# Editing a nanobody against a phage head closure protein

The starting design was a 112-residue nanobody directed at a phage head closure protein from Pyruvatibacter, or possibly one domain of it. All structures and binding outcomes were computed, and none was measured. Numbering runs sequentially along each chain, without an antibody scheme.

Target sequence: MTQLYALRPGQLRKRLVLETPIDASDGGGGTTRSWQVATSFWGAVTPLAAGPGIDAEQPGGTVRYRVTCRHRTDIRPGHRLRNGTQTLRVDAVLDPDGTRRWTEARCHEHQP

Starting nanobody: EVQLVESGGGLVQAGGSLRLSCVASGISISNSIMAWYRQPPGNERDWVATIQGSSADYADSVKGRFTVSRDNAKNTLYLQMNSLEPEDTATYYCWDIDRDIWGQGTLVTVSS

The two are predicted to dock like this:
């Protein structure tokens, strides 16, 4: 069933954890990345169909998701959203209907 | 036929600069949300920058060194990379987030 989420509060049933990256020097000229829990919030997680030009067999072949929540400004590209054991990377953030009531994060899940 | 084609990668000494190009054909990218990702050898693909309208976001590891821009007349997305470090070594991909179309990638190698 392909139903657009109606941007209704009752559809926000997943407890998501916002994590932000912390990069630290590894002493050898490179960096290591860890993730800091920033907060948690309620949202909806909806899978998206694969786009043209993405082959599931290529590096970066990933399932994409739309995450919808009440309007907020602290989710940015490069952040991570954790849904239980599922980890989603945020690629873009937008106001889906232009009313500043909702936030949509376009995400991908980088392979299990 | 719609495609994105990256170019401008190569071997460069630490402290050097490169400009990557991503030329779109079959579509106009002027109003798309576009991103650069990179995949270091043996590691997962990692977010570098996103451009949306006149606004750009950068990963902390590249902020101040990299600049994303686009030239609508040439239908081309750019990534200007300055002060390159060995940890910037990766295959760089451009991504049209709205259309979910990736380029093939261009390899950047930064030697110490």
């Amino acid at each position: 069933m392909t139903q657009l989420y109606a941007l209704r509060p009752g559809q926000l049933r997943k407890r998501l954890v916002l994590e932000t990256p912390i990069d630290a020097s590894d002493g050898g000229g490179g960096t290591t990345r860890s993730w800091q829990v920033a907060t948690s919030f309620w949202g909806a997680v909806t899978p998206l169909a694969a786009g043209p030009g993405i082959d599931a067999e290529q590096p970066g072949g990933t399932v994409r998701y739309r995450v919808t929540c009440r309007h907020r400004t602290d989710i940015r590209p490069g952040h991570r959203l954790r849904n239980g054991t599922q980890t989603l990377r945020v690629d873009a953030v937008l106001d889906p209907d232009g009313t500043r009531r909702w936030t949509e994060a376009r995400c991908h899940e980088h392979q299990p | 036929e719609v495609q994105l084609v990256e170019s401008g990668g190569g071997l460069v000494q630490a402290g050097g600069s490169l400009r990557l190009s991503c030329v779109a054909s079959g579509i106009s990218i002027s109003n798309s949300i576009m991103a650069w990702y990179r995949q270091p050898p043996g590691n997962e693909r990692d977010w570098v920058a996103t451009i949306q309208g006149s606004s750009a976001d950068y990963a902390d590891s590249v902020k101040g060194r990299f600049t994303v821009s686009r030239d609508n007349a040439k239908n081309t997305l750019y990534l200007q990379m300055n002060s390159l470090e060995p940890e910037d070594t990766a295959t760089y991909y451009c991504w049209d987030i709205d259309r979910d179309i990736w380029g093939q990638g261009t390899l950047v190698t930064v030697s110490s």

The nanobody sat on the target's strands and neighbouring loops, using both its CDRs and its framework. Its Y37, T50, W95 and I97 gathered around target D91, while its I97 and D100 engaged target R64. Framework W47 lay against target P77 and G78, and framework D46 formed salt bridges with target R33 and R89.

Edits were always to the nanobody, and each candidate was compared with the reference, the best design up to that point.

## 1. T50K, W95I and D100S

In CDR2, T50 touched target P77 and hydrogen-bonded to the backbone of target D91. In CDR3, W95 lay against target R64 and D91, and D100 paired with R64. With these edits in place, the binder was predicted to underperform the reference by far. No reliable pose emerged, and the candidate was dropped. A longer side chain at 50, a lost aromatic surface or a lost salt bridge could each have contributed.

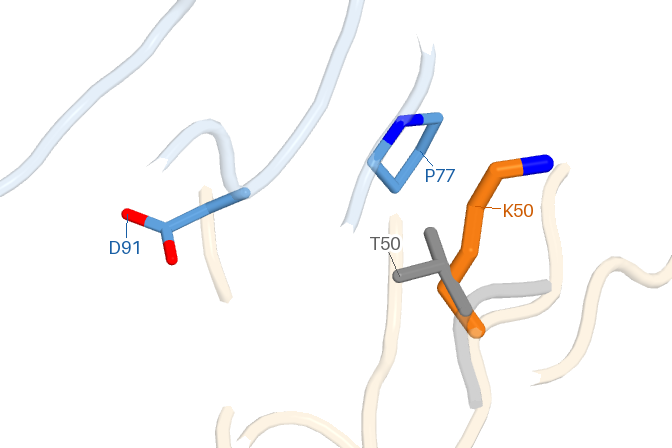
T50K near target P77 and D91, laid onto the earlier design's pose, with the old side chain gray, the new one orange and target residues blue. Here and below, any dashes link polar atoms that lie close in one sampled model; the text counts only contacts that most of the models share.

## 2. I97V

I97 rested against target D91 and made a backbone hydrogen bond to target R64. Under I97V, predicted binding was worse, and the reference stood. Valine contacted target A92 and R106 instead, without the R64 bond. Binder Y37 added packing with D91, but binder I33 left A92. The shorter side chain probably settled differently, disturbing its neighbours.

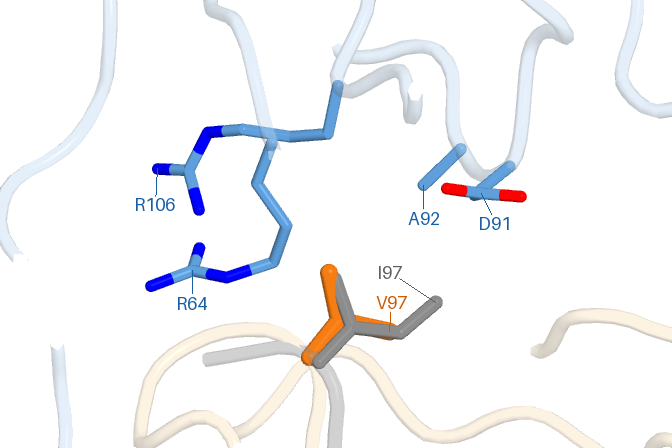
I97V with target R64, D91, A92 and R106.

## 3. I97V, R99Y and D100N

Within CDR3, I97 met target R64 and D91, R99 grazed target G51 and P52, and D100 paired with R64. Together the edits appeared beneficial to predicted binding, and this candidate became the reference.

The pose shifted. V97 kept isoleucine's contacts, Y99 lay against P52, and N100 stayed beside R64 while hydrogen-bonding to the backbone of target T62. Binder W95 and W102 also reached T62, and binder K63 no longer sat near the like-charged target R76. Since I97V alone had fared worse, the gain presumably required one or both accompanying edits.

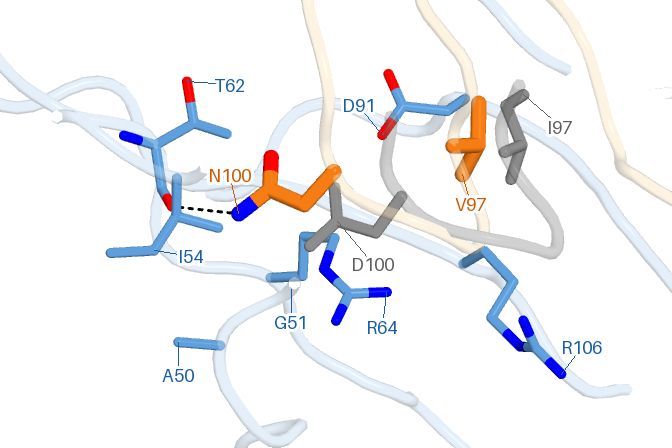
D100N and I97V with target residues including T62, R64 and D91.

## 4. T50Y, D98F and Y99R

T50 bonded to the backbone of target D91, and Y99 touched target P52. D98 made a backbone hydrogen bond to target R64 and a salt bridge with target R106. With these edits, the modelled complex seemed far more loosely bound, and they were discarded. The binder could not be placed with confidence. Crowding at 50 and loss of the R106 pairing were plausible but unseparated causes.

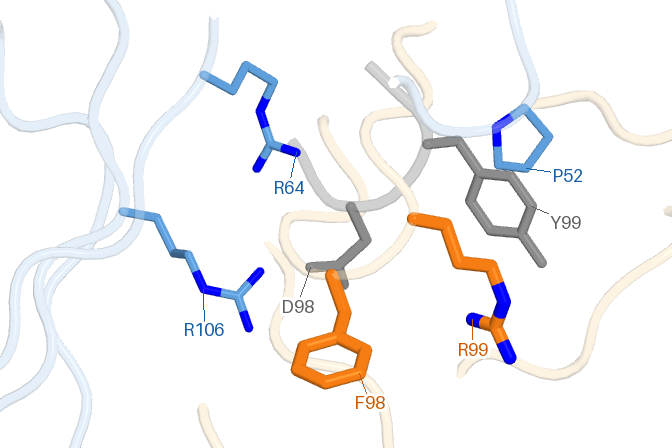
D98F and Y99R with target P52, R64 and R106.

## 5. S28T

S28, in CDR1, had no persistent contact with the target. According to the prediction, S28T made the binder no better or worse at holding it. Threonine also stayed clear, so its extra methyl group presumably had nothing to act on. Serine was retained.

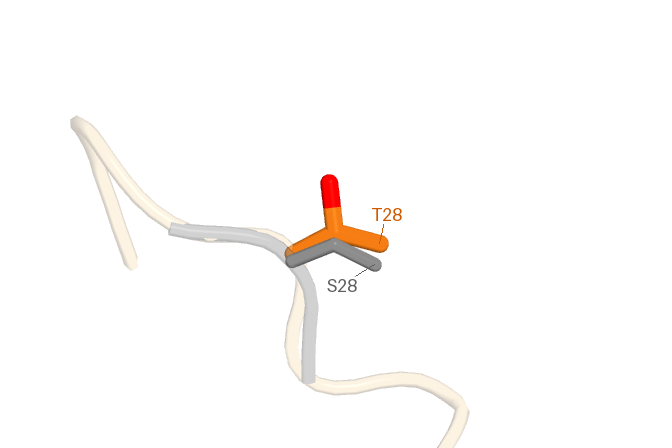
S28T, with no target residue close enough to draw.

## 6. Y99H

Y99 leaned against P52 in a target loop. With Y99H in place, the binder was predicted to outbind the reference, and replaced it. Histidine kept the P52 contact, and binder N100 gained a hydrogen bond to the backbone of target A50. The smaller ring may have let CDR3 fit this loop more closely.

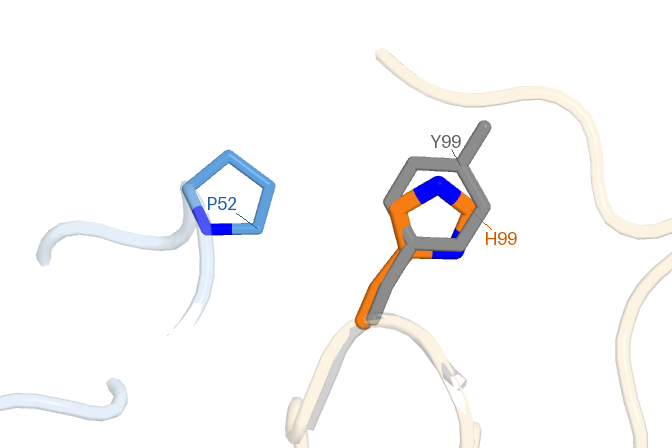
Y99H beside target P52.

## 7. T50L, D57H and H99F

T50 bonded to the backbone of target D91, D57 in CDR2 touched target P77, and H99 touched target P52. Under these edits, predicted binding was far worse, with no dependable pose, and the reference stood. Every enlargement of T50 had now accompanied such a result, suggesting a need for a small polar residue, although none had been tested alone.

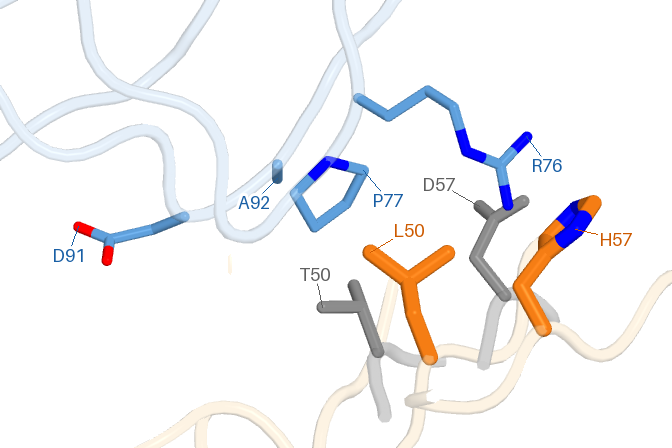
T50L and D57H with target R76, P77, D91 and A92.

## 8. V97D

V97 lay against target D91, its backbone bonded to target R64. V97D appeared severely detrimental to predicted binding and was rejected. No convincing arrangement of the complex was found. A carboxylate here would probably be repelled by D91 and costly to bury, despite the arginines nearby.

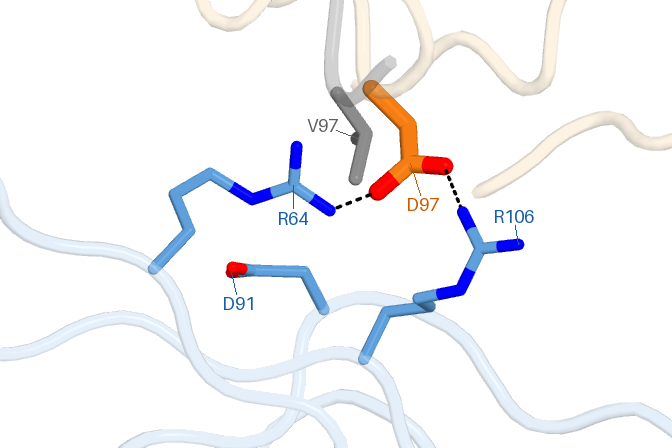
V97D with target R64, D91 and R106.

## 9. D57M

D57 rested against target P77. With D57M, the modelled complex seemed more loosely bound, so aspartate stayed. Methionine touched both P77 and target R76, but that added contact may not have compensated for removing a negative charge near the arginine.

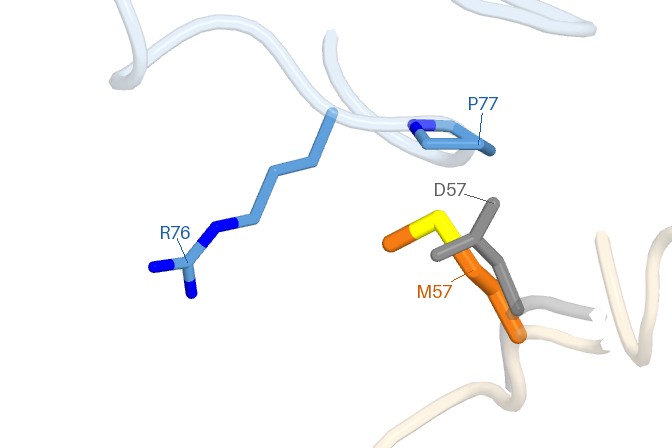
D57M with target R76 and P77.

## 10. I33V

I33, in CDR1, sat against A92 on a target strand. According to the prediction, I33V made the binder much worse at holding the target, and it was not kept. Valine scarcely reached A92, and binder N100 lost its bond to target A50. Isoleucine's extra carbon was apparently needed to fill this nonpolar contact.

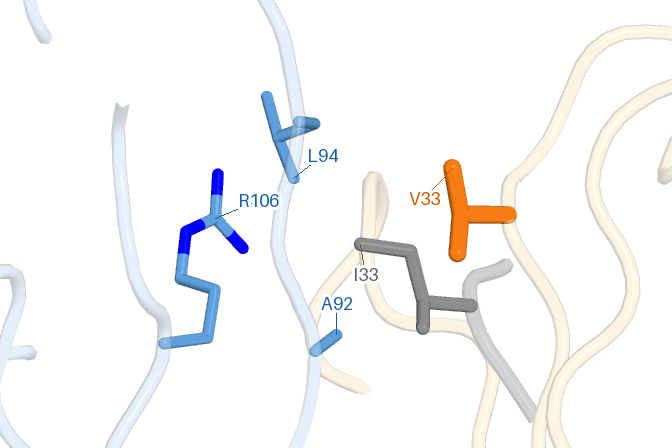
I33V with target A92, L94 and R106.

## 11. I33D

This candidate put a charged residue where I33 met target A92. With I33D in place, the binder was predicted to fall far short of the reference, which stood. The pose was unresolved. Aspartate is both shorter and charged, probably a poor match for the nonpolar surface of target A92 and L94.

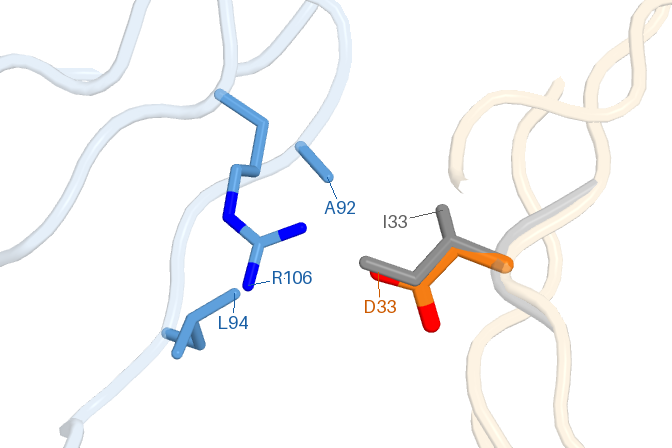
I33D laid onto the earlier design's pose, with target A92, L94 and R106.

## 12. N100G

N100 hydrogen-bonded to the backbones of target A50 and T62 and lay against target R64. Under N100G, predicted binding was better, and the candidate became the reference.

Glycine gave up the A50 and R64 contacts but bonded to T62, backbone to backbone. Binder V2 reached target I54, binder I33 reached target L94, and binder W95 gained a hydrogen bond to target D91. Removing the side chain may have freed CDR3 to seat the whole binder more closely.

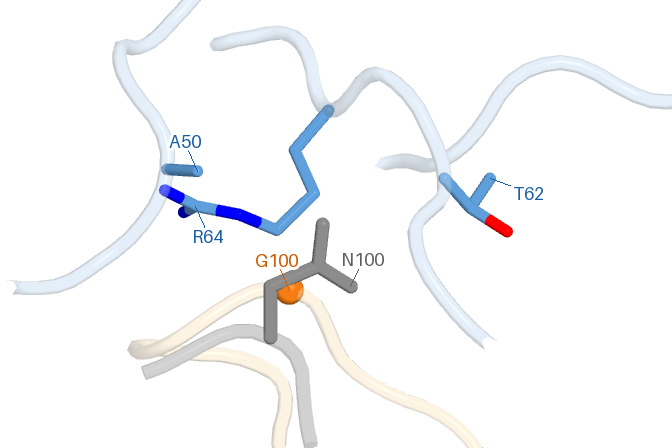
N100G with target A50, T62 and R64.

## 13. S28T

S28 still had no lasting target contact in the new reference. S28T appeared inconsequential for predicted binding and was not adopted. Threonine again remained away from the interface, which probably explained the result.

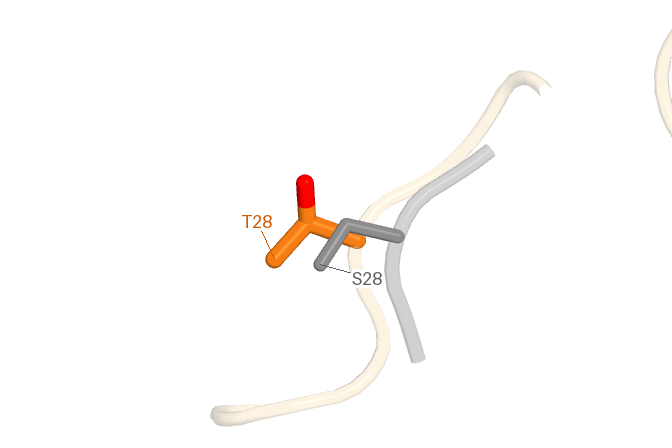
S28T, with no target residue near enough to show.

## 14. D57E

D57 now only brushed target P77. With D57E, the modelled complex seemed about as tightly bound, and the reference was unchanged. Glutamate lay against P77 and formed a salt bridge with target R76. These contacts brought no evident gain, perhaps because keeping the charge mattered more than pairing it directly.

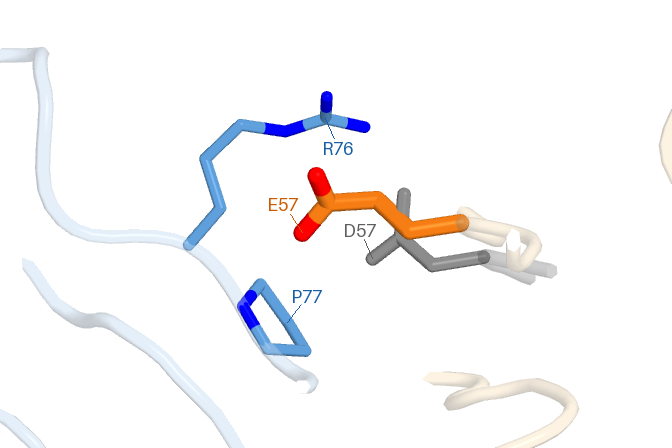
D57E with target R76 and P77.

## 15. V97Q

V97 nestled against target D91 and R106, with its backbone bonded to target R64. According to the prediction, V97Q made the binder far worse at holding the target, and it was discarded. The pose moved, leaving glutamine in only faint contact with target Q11 and A44. Binder V2, I33 and H99 lost contacts with target I54, L94 and G51, respectively. As with aspartate, a polar side chain seemed unsuited to this position, even without a charge.

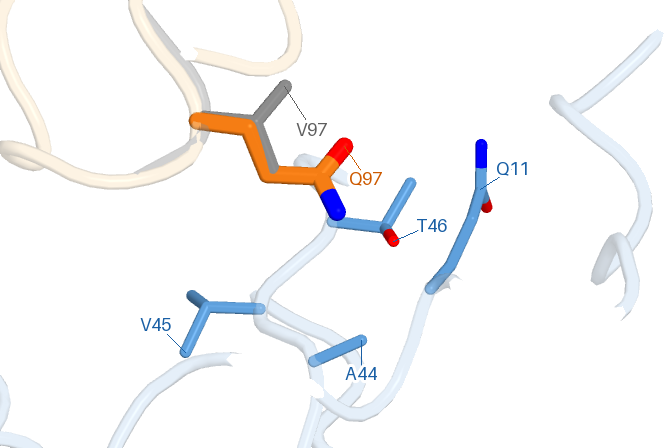
V97Q with target Q11, A44, V45 and T46, the old binder laid onto the new pose.

## 16. I101L

I101, in CDR3, lay against target I54 and G60. With I101L in place, the binder was predicted to roughly match the reference, which was retained. Leucine made the same contacts, suggesting that this loop accepted either branching pattern.

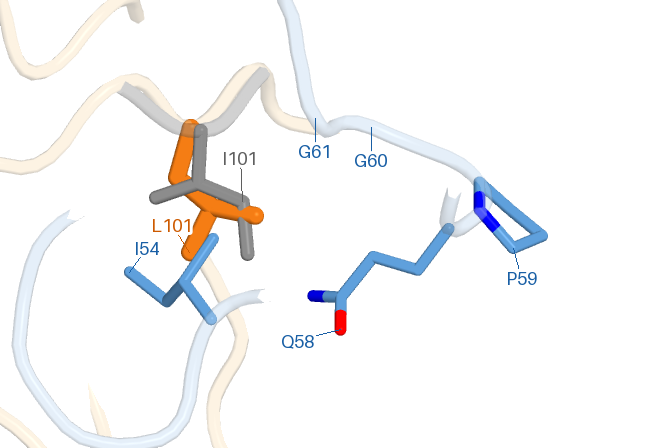
I101L with target residues including I54 and G60.

## The best design and what the target favored

Candidate 12 was best overall, carrying I97V, R99H and D100G relative to the start. It was predicted to bind far better than the starting design, with a confidently modelled interface.

Final nanobody: EVQLVESGGGLVQAGGSLRLSCVASGISISNSIMAWYRQPPGNERDWVATIQGSSADYADSVKGRFTVSRDNAKNTLYLQMNSLEPEDTATYYCWDVDHGIWGQGTLVTVSS

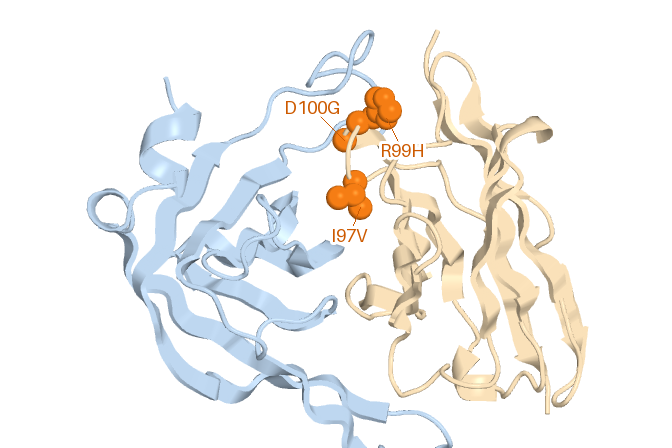
The final complex, with the target pale blue, the binder pale orange and side chains differing from the start as orange spheres.

On the target's strands, the predictions favored isoleucine at binder position 33, against A92 and L94, and a branched nonpolar residue at 97, beside D91 and R106. Valine at 97 was part of a gain only alongside other CDR3 edits. Binder Y37, T50 and W95 hydrogen-bonded to target D91, D98 paired with target R106, and D46, W47 and W102 extended the framework contact, though none of these was tested individually.

Along the target's loops, the predictions favored histidine at 99 and glycine at 100, which bonded to G51 and T62 through their backbones. Isoleucine or leucine suited 101, and either acidic residue suited 57, near target R76. They argued against shortening or charging 33, placing polar groups at 97, putting methionine at 57 and, less certainly, enlarging 50.